# A nanobody against an actinomycete YCII-related protein

## The starting design

The target was a YCII-related domain-containing protein from Actinomycetes.

Target sequence: MATFAVTYTYSDATTAGRDEHRPRHVEFLKSVFEEGLLVKSGPFGPEEAPGALLIIKGENKVEVETLMNRDPFHQNNLIDQREIRQWNIFFGADQN

Starting nanobody: QVQLVESGGGLVQPGGSLRLSCVASGFEFQKKQENWFRQAPGKEREFVAGVLLIIGLEYYADSVKGRFTVSRDDAKNTVYLQMNSLKPEDTGVYYCKRSDRGGGEDLWGQGTQVTVSS

Backbone model:
């Protein structure tokens, strides 16, 4: 089981679409959490470029990509850029 | 005691088919992820296919997409791997693995041999 950093970059052009689809996006994230795969997620702060960070567990990148393709934000072309990178935790791996 | 037992391996010619089964005994199947891996002699174990139980999502390594299908029967606590259009490079020992999200160790079956040879 590995950990992946998933980053979303949003454009202002998709703000209304993201607002419209947010309930289904949240339902998707709840399901990922119930699978035990969502560690943490949230939007970047208001002074940052619009986007989000999601910390996702998976066996491999194929699993995480396939899973995140189910995000309504992805399915409705509401994400300007998505990056999925394996994240090797040096500090904080053992904190509960 | 929880065990994973694979079955269905064998010798088959190129282009043939096999169906592997992975039975989990003595445990809850819900909230667990089950995956198939394979290992050729002298090589590292590699991911083949998997399924997420709650979401119902199947996912496959590029090398097997369109040829292999994973499915499950929750009533029998069984996951299947249907392997079609088999190639010599599919030869290896096939393992099922259950991942524990609650911090326990991963559980592996003992494996079943698949040999694709003319």
């Amino acid at each position: 089981m590995a950990t992946f950093a998933v980053t979303y970059t949003y454009s202002d052009a998709t703000t209304a679409g993201r607002d419209e689809h947010r309930p289904r996006h949240v339902e998707f994230l709840k399901s990922v959490f119930e699978e035990g795969l969502l560690v943490k997620s949230g939007p970047f702060g208001p002074e940052e470029a619009p986007g989000a960070l999601l910390i996702i567990k998976g066996e491999n990148k194929v699993e995480v990509e396939t899973l995140m393709n189910r995000d309504p934000f992805h399915q409705n072309n509401l994400i300007d850029q998505r990056e999925i990178r394996q994240w090797n935790i040096f500090f904080g791996a053992d904190q509960n | 005691q929880v065990q994973l037992v694979e079955s269905g391996g064998g010798l088959v010619q190129p282009g043939g088919s096999l169906r592997l089964s992975c039975v989990a005994s003595g445990f809850e199947f819900q909230k667990k992820q089950e995956n198939w891996f394979r290992q050729a002699p002298g090589k590292e174990r590699e991911f083949v296919a998997g399924v997420l139980l709650i979401i119902g999502l199947e996912y496959y390594a590029d090398s097997v997409k369109g040829r292999f299908t994973v499915s499950r029967d929750d009533a029998k606590n069984t996951v299947y791997l249907q392997m079609n259009s088999l190639k010599p490079e599919d030869t290896g020992v096939y393992y099922c693995k259950r991942s524990d999200r609650g911090g326990g160790e991963d559980l592996w079956g003992q494996g079943t041999q698949v040999t694709v040879s003319s």

All structures and binding effects here came from a model, and none was tested experimentally. Residues are numbered sequentially along each chain, not by an antibody scheme.

The nanobody sat on an acidic surface of two helices and nearby loops. In its CDR2, Leu52 touched target Leu37, and Ile54 and Ile55 lay against target Glu35. Leu57 rested on target Thr66, Leu67 and Arg70, while Tyr59 and CDR1's Gln33 hydrogen-bonded to target Glu63. From CDR3, Arg101 paired with Glu63, and Lys97, Ser99 and Asp106 gathered around target Glu59.

Each mutant was compared with the parent sequence, meaning the best design up to that point. Mutations were always in the nanobody.

## The Glu59 loop and the helix beyond it

Threonine in place of Lys97, with aspartate in place of Ser99, was predicted to be harmful. Lys97 had formed a salt bridge with target Glu59, and Ser99 a hydrogen bond. The mutant had no reliable docking position, but removing a positive charge and adding a negative one beside a glutamate was a plausible cause.

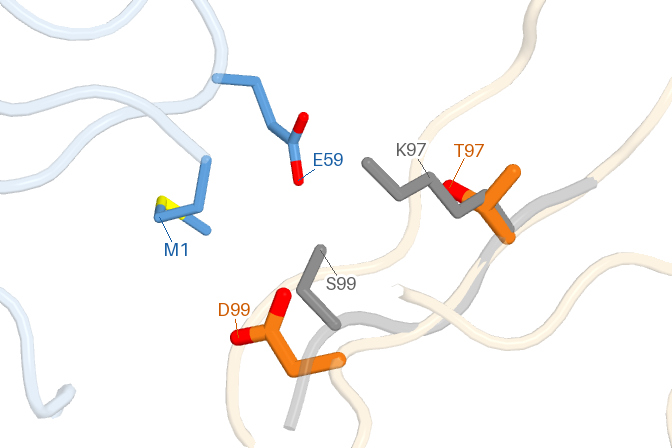
Asp99 and Thr97, overlaid on the parent's pose near target Met1 and Glu59, with old side chains gray, new ones orange and target residues blue. Only one of the repeated predictions is pictured each time, with dashes for its possible hydrogen bonds; a bond that most other predictions lack is treated as absent in the text.

Glutamine in place of Leu57 was predicted to be neutral. It kept leucine's contact with target Thr66, gave up Leu67, and hydrogen-bonded to Arg70 instead of packing against it. Elsewhere, nanobody Asn35 gained a hydrogen bond to target Glu59, while Tyr59 lost its bond to Glu63. The gains and losses apparently balanced, and leucine stayed.

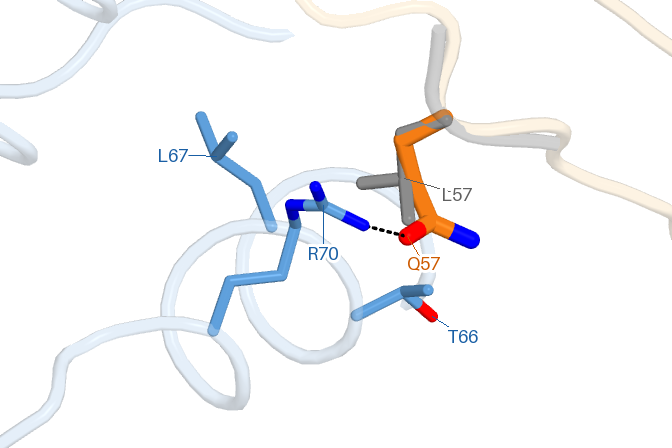
Glutamine in place of Leu57, beside target Thr66, Leu67 and Arg70.

A mutant with serine in place of Asn35 and lysine in place of Leu52 underperformed in silico. Nanobody Asn35 had only grazed target Glu59, whereas Leu52 had made a hydrophobic contact with target Leu37. The model could not place this mutant with confidence, so neither mutation could be singled out.

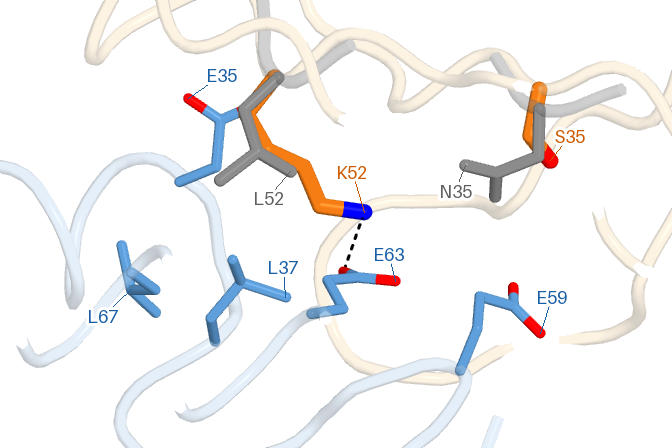
Lys52 and Ser35 with target Glu35, Leu37, Glu59, Glu63 and Leu67.

Asparagine in place of Gln33 was predicted to be harmless, though no improvement. Shorter by a methylene, it lost the hydrogen bond to target Glu63 and merely brushed Glu35 and Leu37. That bond seemed to contribute little, and the parent sequence was retained.

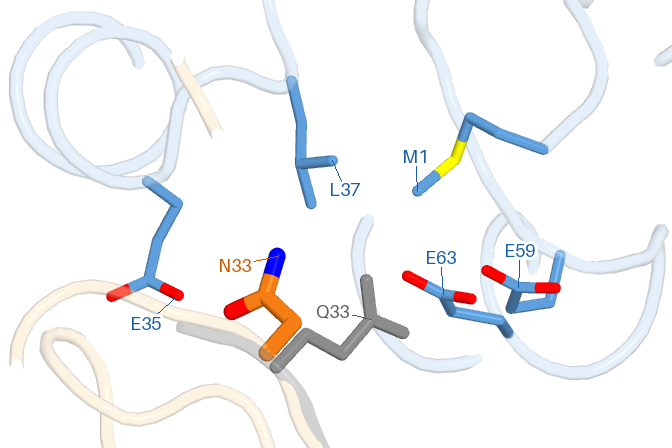
Asparagine in place of Gln33, among target Met1, Glu35, Leu37, Glu59 and Glu63.

With arginine in place of Lys97 and glycine in place of Ser99, predicted binding was weaker. No dependable pose emerged to show what became of the links to target Glu59. Keeping the positive charge was not enough: arginine may have fitted poorly, or the loop may have missed serine's hydroxyl and grown more flexible.

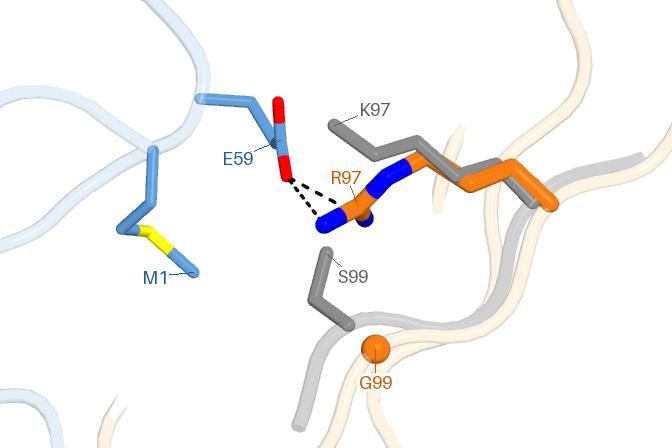
Arg97 and Gly99 near target Met1 and Glu59.

Isoleucine in place of both Gln33 and Leu52 was predicted to be deleterious. It removed a hydrogen-bond donor for target Glu63 and changed the shape of the side chain facing Leu37. The binding mode was too uncertain to explain the loss, and the starting design remained the parent sequence.

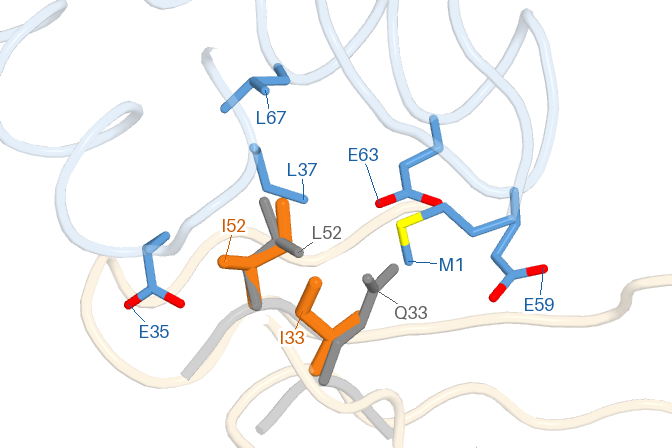
Ile52 and Ile33 with target Met1, Glu35, Leu37, Glu59, Glu63 and Leu67.

## Glu35, Leu37 and Glu63

The mutant with arginine in place of Ile54 was expected to be a much stronger binder. Isoleucine had lain against target Glu34 and Glu35, with a backbone hydrogen bond to the latter. Arginine packed along Glu35 and formed a salt bridge with it, probably a better match for an acidic helix end than a hydrocarbon side chain.

The loop's other contacts shifted too. Nanobody Ile55 traded its backbone bond to target Glu35 for one to Arg70 and left Ser31, while Leu52 came off Leu37. This mutant became the parent sequence.

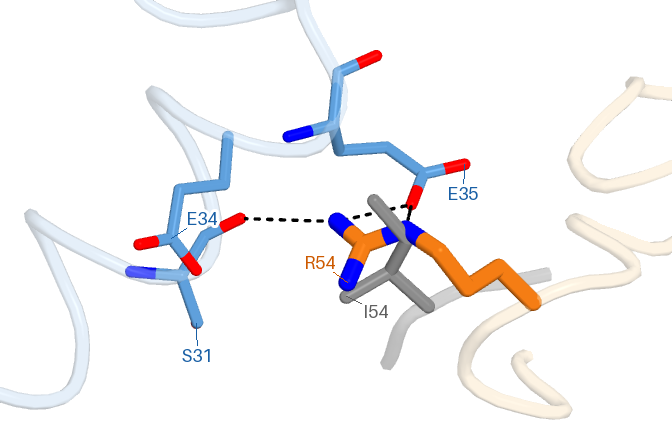
Arginine in place of Ile54, beside target Ser31, Glu34 and Glu35.

Leucine in place of Lys32, together with arginine in place of Gln33, was predicted to be beneficial. Lys32 had made no lasting contact, but leucine reached target Leu37. Arg33 replaced the hydrogen bond to Glu63 with a salt bridge and also lay against target Met1 and Glu59. Nearby, Leu52 packed against Leu37 and Glu63. Both mutations suited their surroundings chemically, although their separate effects were unknown, and both were carried forward.

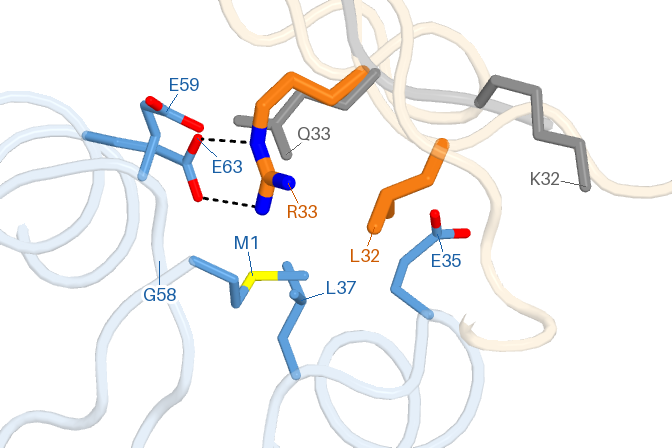
Arg33 and Leu32 with target Met1, Glu35, Leu37, Gly58, Glu59 and Glu63.

Arginine in place of Leu52 and histidine in place of Arg54 left predicted binding about the same. Arg52 kept leucine's packing and added salt bridges to target Glu35 and Glu63, while His54 offered Glu35 only a hydrogen bond. Meanwhile, nanobody Arg33 lost its bridge to Glu63 and Leu32 left Leu37. The charge pairing seemed to have moved rather than grown, and the parent sequence stood.

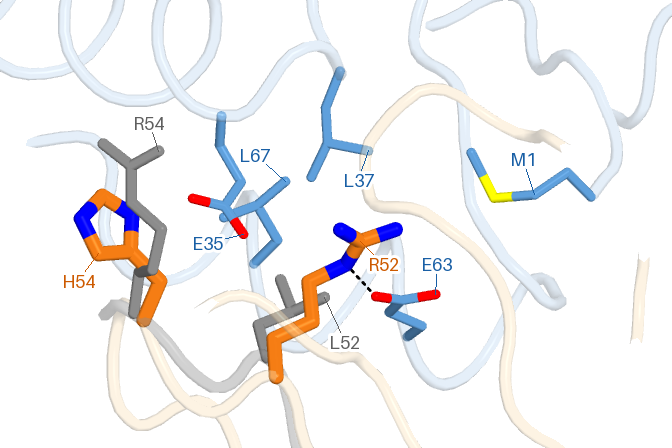
Arg52 and His54 near target Met1, Glu35, Leu37, Glu63 and Leu67.

Valine in place of Leu52, with aspartate in place of Arg54, was predicted to be very harmful. The smaller valine still touched target Glu63 but no longer Leu37, and Asp54 put a negative charge where arginine had paired with Glu35. Nanobody Arg101 picked up a salt bridge to Glu35 without rescuing the mutant. Repulsion and lost packing probably both contributed.

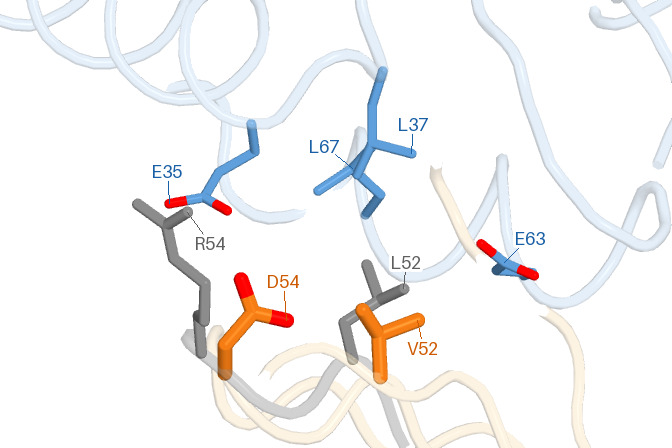
Val52 and Asp54 with target Glu35, Leu37, Glu63 and Leu67.

On its own, isoleucine in place of Leu52 underperformed in silico. It touched target Glu35 instead of Leu37 and Glu63. CDR1 loosened as well, with Leu32 leaving Leu37 and Arg33 leaving Glu59. Since the two side chains are isomers, shape was the likely issue, with branching next to the backbone fitting this spot poorly.

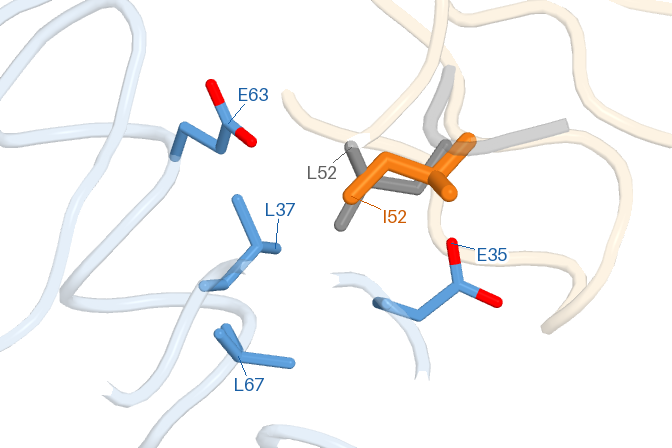
Isoleucine in place of Leu52, among target Glu35, Leu37, Glu63 and Leu67.

Methionine in place of nanobody Glu34 and lysine in place of Arg54 gave weaker predicted binding. Position 34 had no stable contact before or after. Lys54 lay against target Glu35 without forming the salt bridge, and both Leu32 and Leu52 lost touch with Leu37. Arginine's longer reach and broad guanidinium group may have mattered, though an indirect effect of methionine could not be excluded.

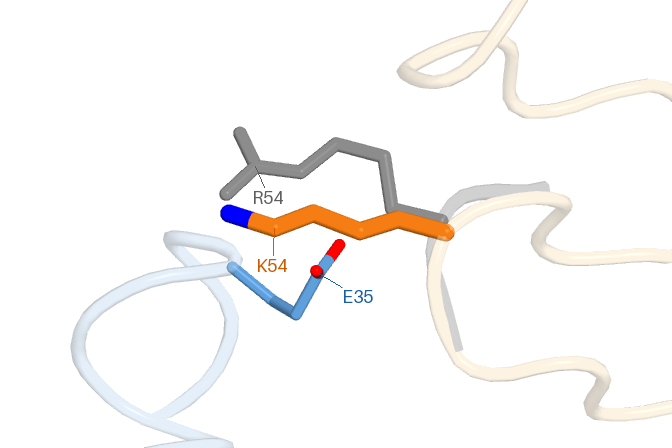
Lysine in place of Arg54, beside target Glu35.

## The helix from Val62 to Arg70

The mutant with tyrosine in place of Ile55 and aspartate in place of Tyr59 was expected to be a far weaker binder. Ile55 had touched target Glu35 and bonded to Arg70 through its backbone. Tyr59 had covered target Val62, Glu63 and Thr66 while hydrogen-bonding to Glu63. No trustworthy pose was found, but an aspartate there would probably have covered less of the helix and repelled Glu63.

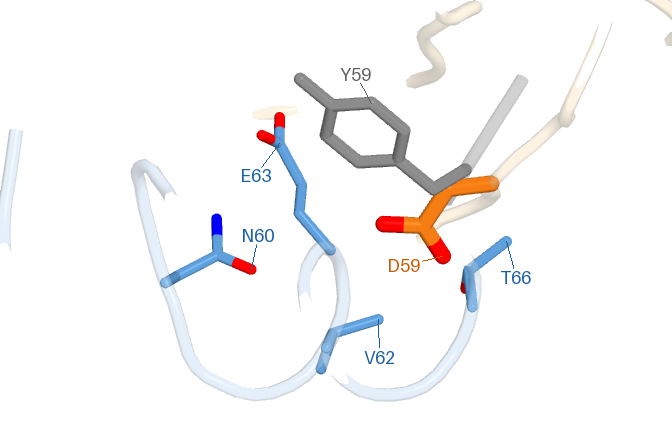
Aspartate in place of Tyr59, near target Asn60, Val62, Glu63 and Thr66.

Valine in place of Tyr59, with no other mutation, was predicted to be strongly deleterious. It touched the same target residues but could not hydrogen-bond to Glu63. Framework Phe47 also lost contact with target Val62, and Leu32 and Arg33 slipped off Leu37 and Glu59. Tyrosine's broad ring, perhaps with its hydroxyl, appeared to support the surrounding interface.

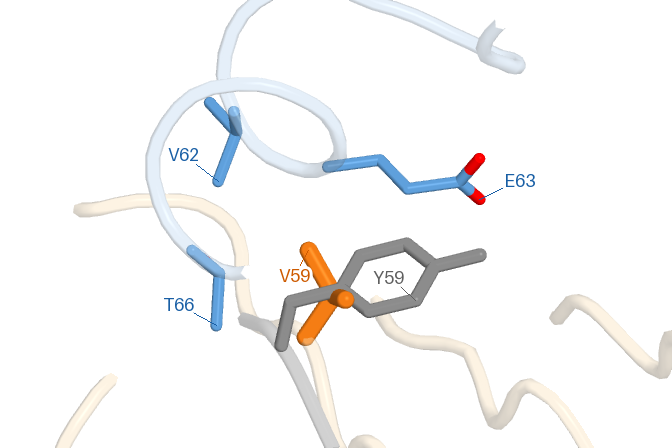
Valine in place of Tyr59, against target Val62, Glu63 and Thr66.

Isoleucine in place of Leu52, now with histidine in place of Leu57, underperformed badly in silico. His57 kept leucine's packing and added hydrogen bonds to target Thr66, Arg70 and the Leu67 backbone. Ile52 again left Leu37 and Glu63, this time for Glu35 and Leu67, and the Leu32 contact with Leu37 disappeared. Isoleucine alone had been unfavorable, but the contacts did not explain why this pair did so much worse.

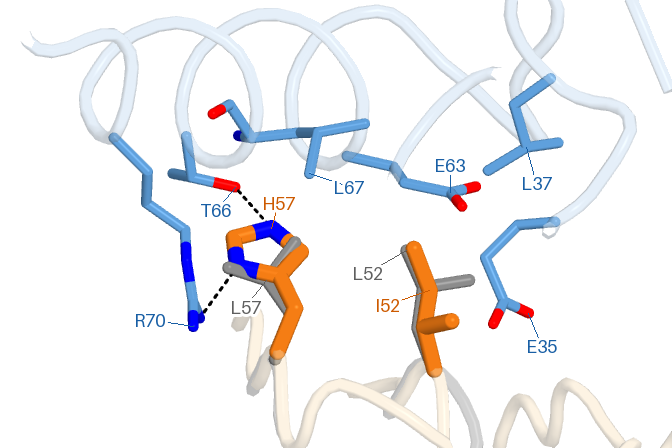
His57 and Ile52 with target Glu35, Leu37, Glu63, Thr66, Leu67 and Arg70.

Serine in place of Phe29, with leucine in place of Ile55, was predicted to be helpful. Neither residue at position 29 engaged the target consistently. Leu55 preserved the packing on target Glu35 and the backbone bond to Arg70, and neighboring Gly56 added its own backbone bond to Arg70. That bond had also appeared in unsuccessful mutants, so it was hardly a full explanation. Both mutations were kept.

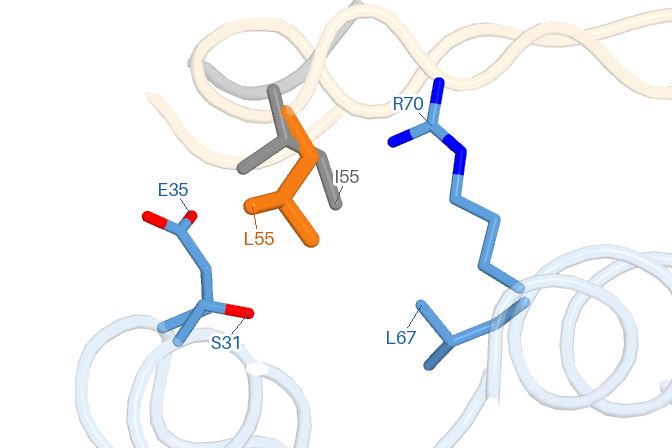
Leucine in place of Ile55, near target Ser31, Glu35, Leu67 and Arg70.

## The resulting design

This mutant was the best overall, with a confidently modelled interface and much stronger predicted binding than the starting design. It carried Ser29, Leu32, Arg33, Arg54 and Leu55.

Final nanobody: QVQLVESGGGLVQPGGSLRLSCVASGFESQKLRENWFRQAPGKEREFVAGVLLRLGLEYYADSVKGRFTVSRDDAKNTVYLQMNSLKPEDTGVYYCKRSDRGGGEDLWGQGTQVTVSS

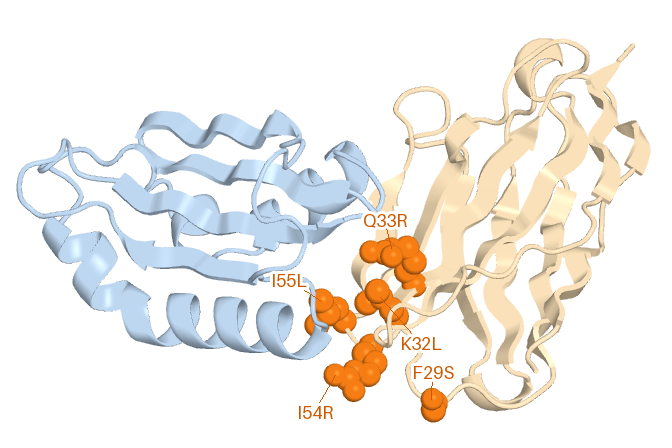
The final complex, with the target pale blue, the nanobody pale orange and side chains that differ from the start as orange spheres.

## What the target wants

The predictions favored positive charge facing the target's glutamates. The clearest case was nanobody Arg54 against target Glu35, which Arg101 also paired with in the final design. Arg33 served target Glu63, and Lys97 served Glu59. Nanobody Asp106 remained close to Glu59, a possible repulsion that no mutant addressed directly.

Around those charges, the predictions favored particular shapes: leucines at nanobody positions 32 and 52 against target Leu37, and tyrosine at 59 across Val62, Glu63 and Thr66. Leu55 and Gly56 presented their backbone to target Arg70. Position 57 accepted glutamine as well as leucine, and arginine at 52 was tolerated alongside His54.

They disfavored small replacements for Tyr59, beta-branched residues at 52, and changing Lys97 and Ser99 together. Every mutant that introduced an aspartate facing the acidic surface also fared worse, though always with a second mutation. Extra hydrogen bonds or salt bridges did not reliably improve predicted binding when the packing around target Leu37 was disturbed.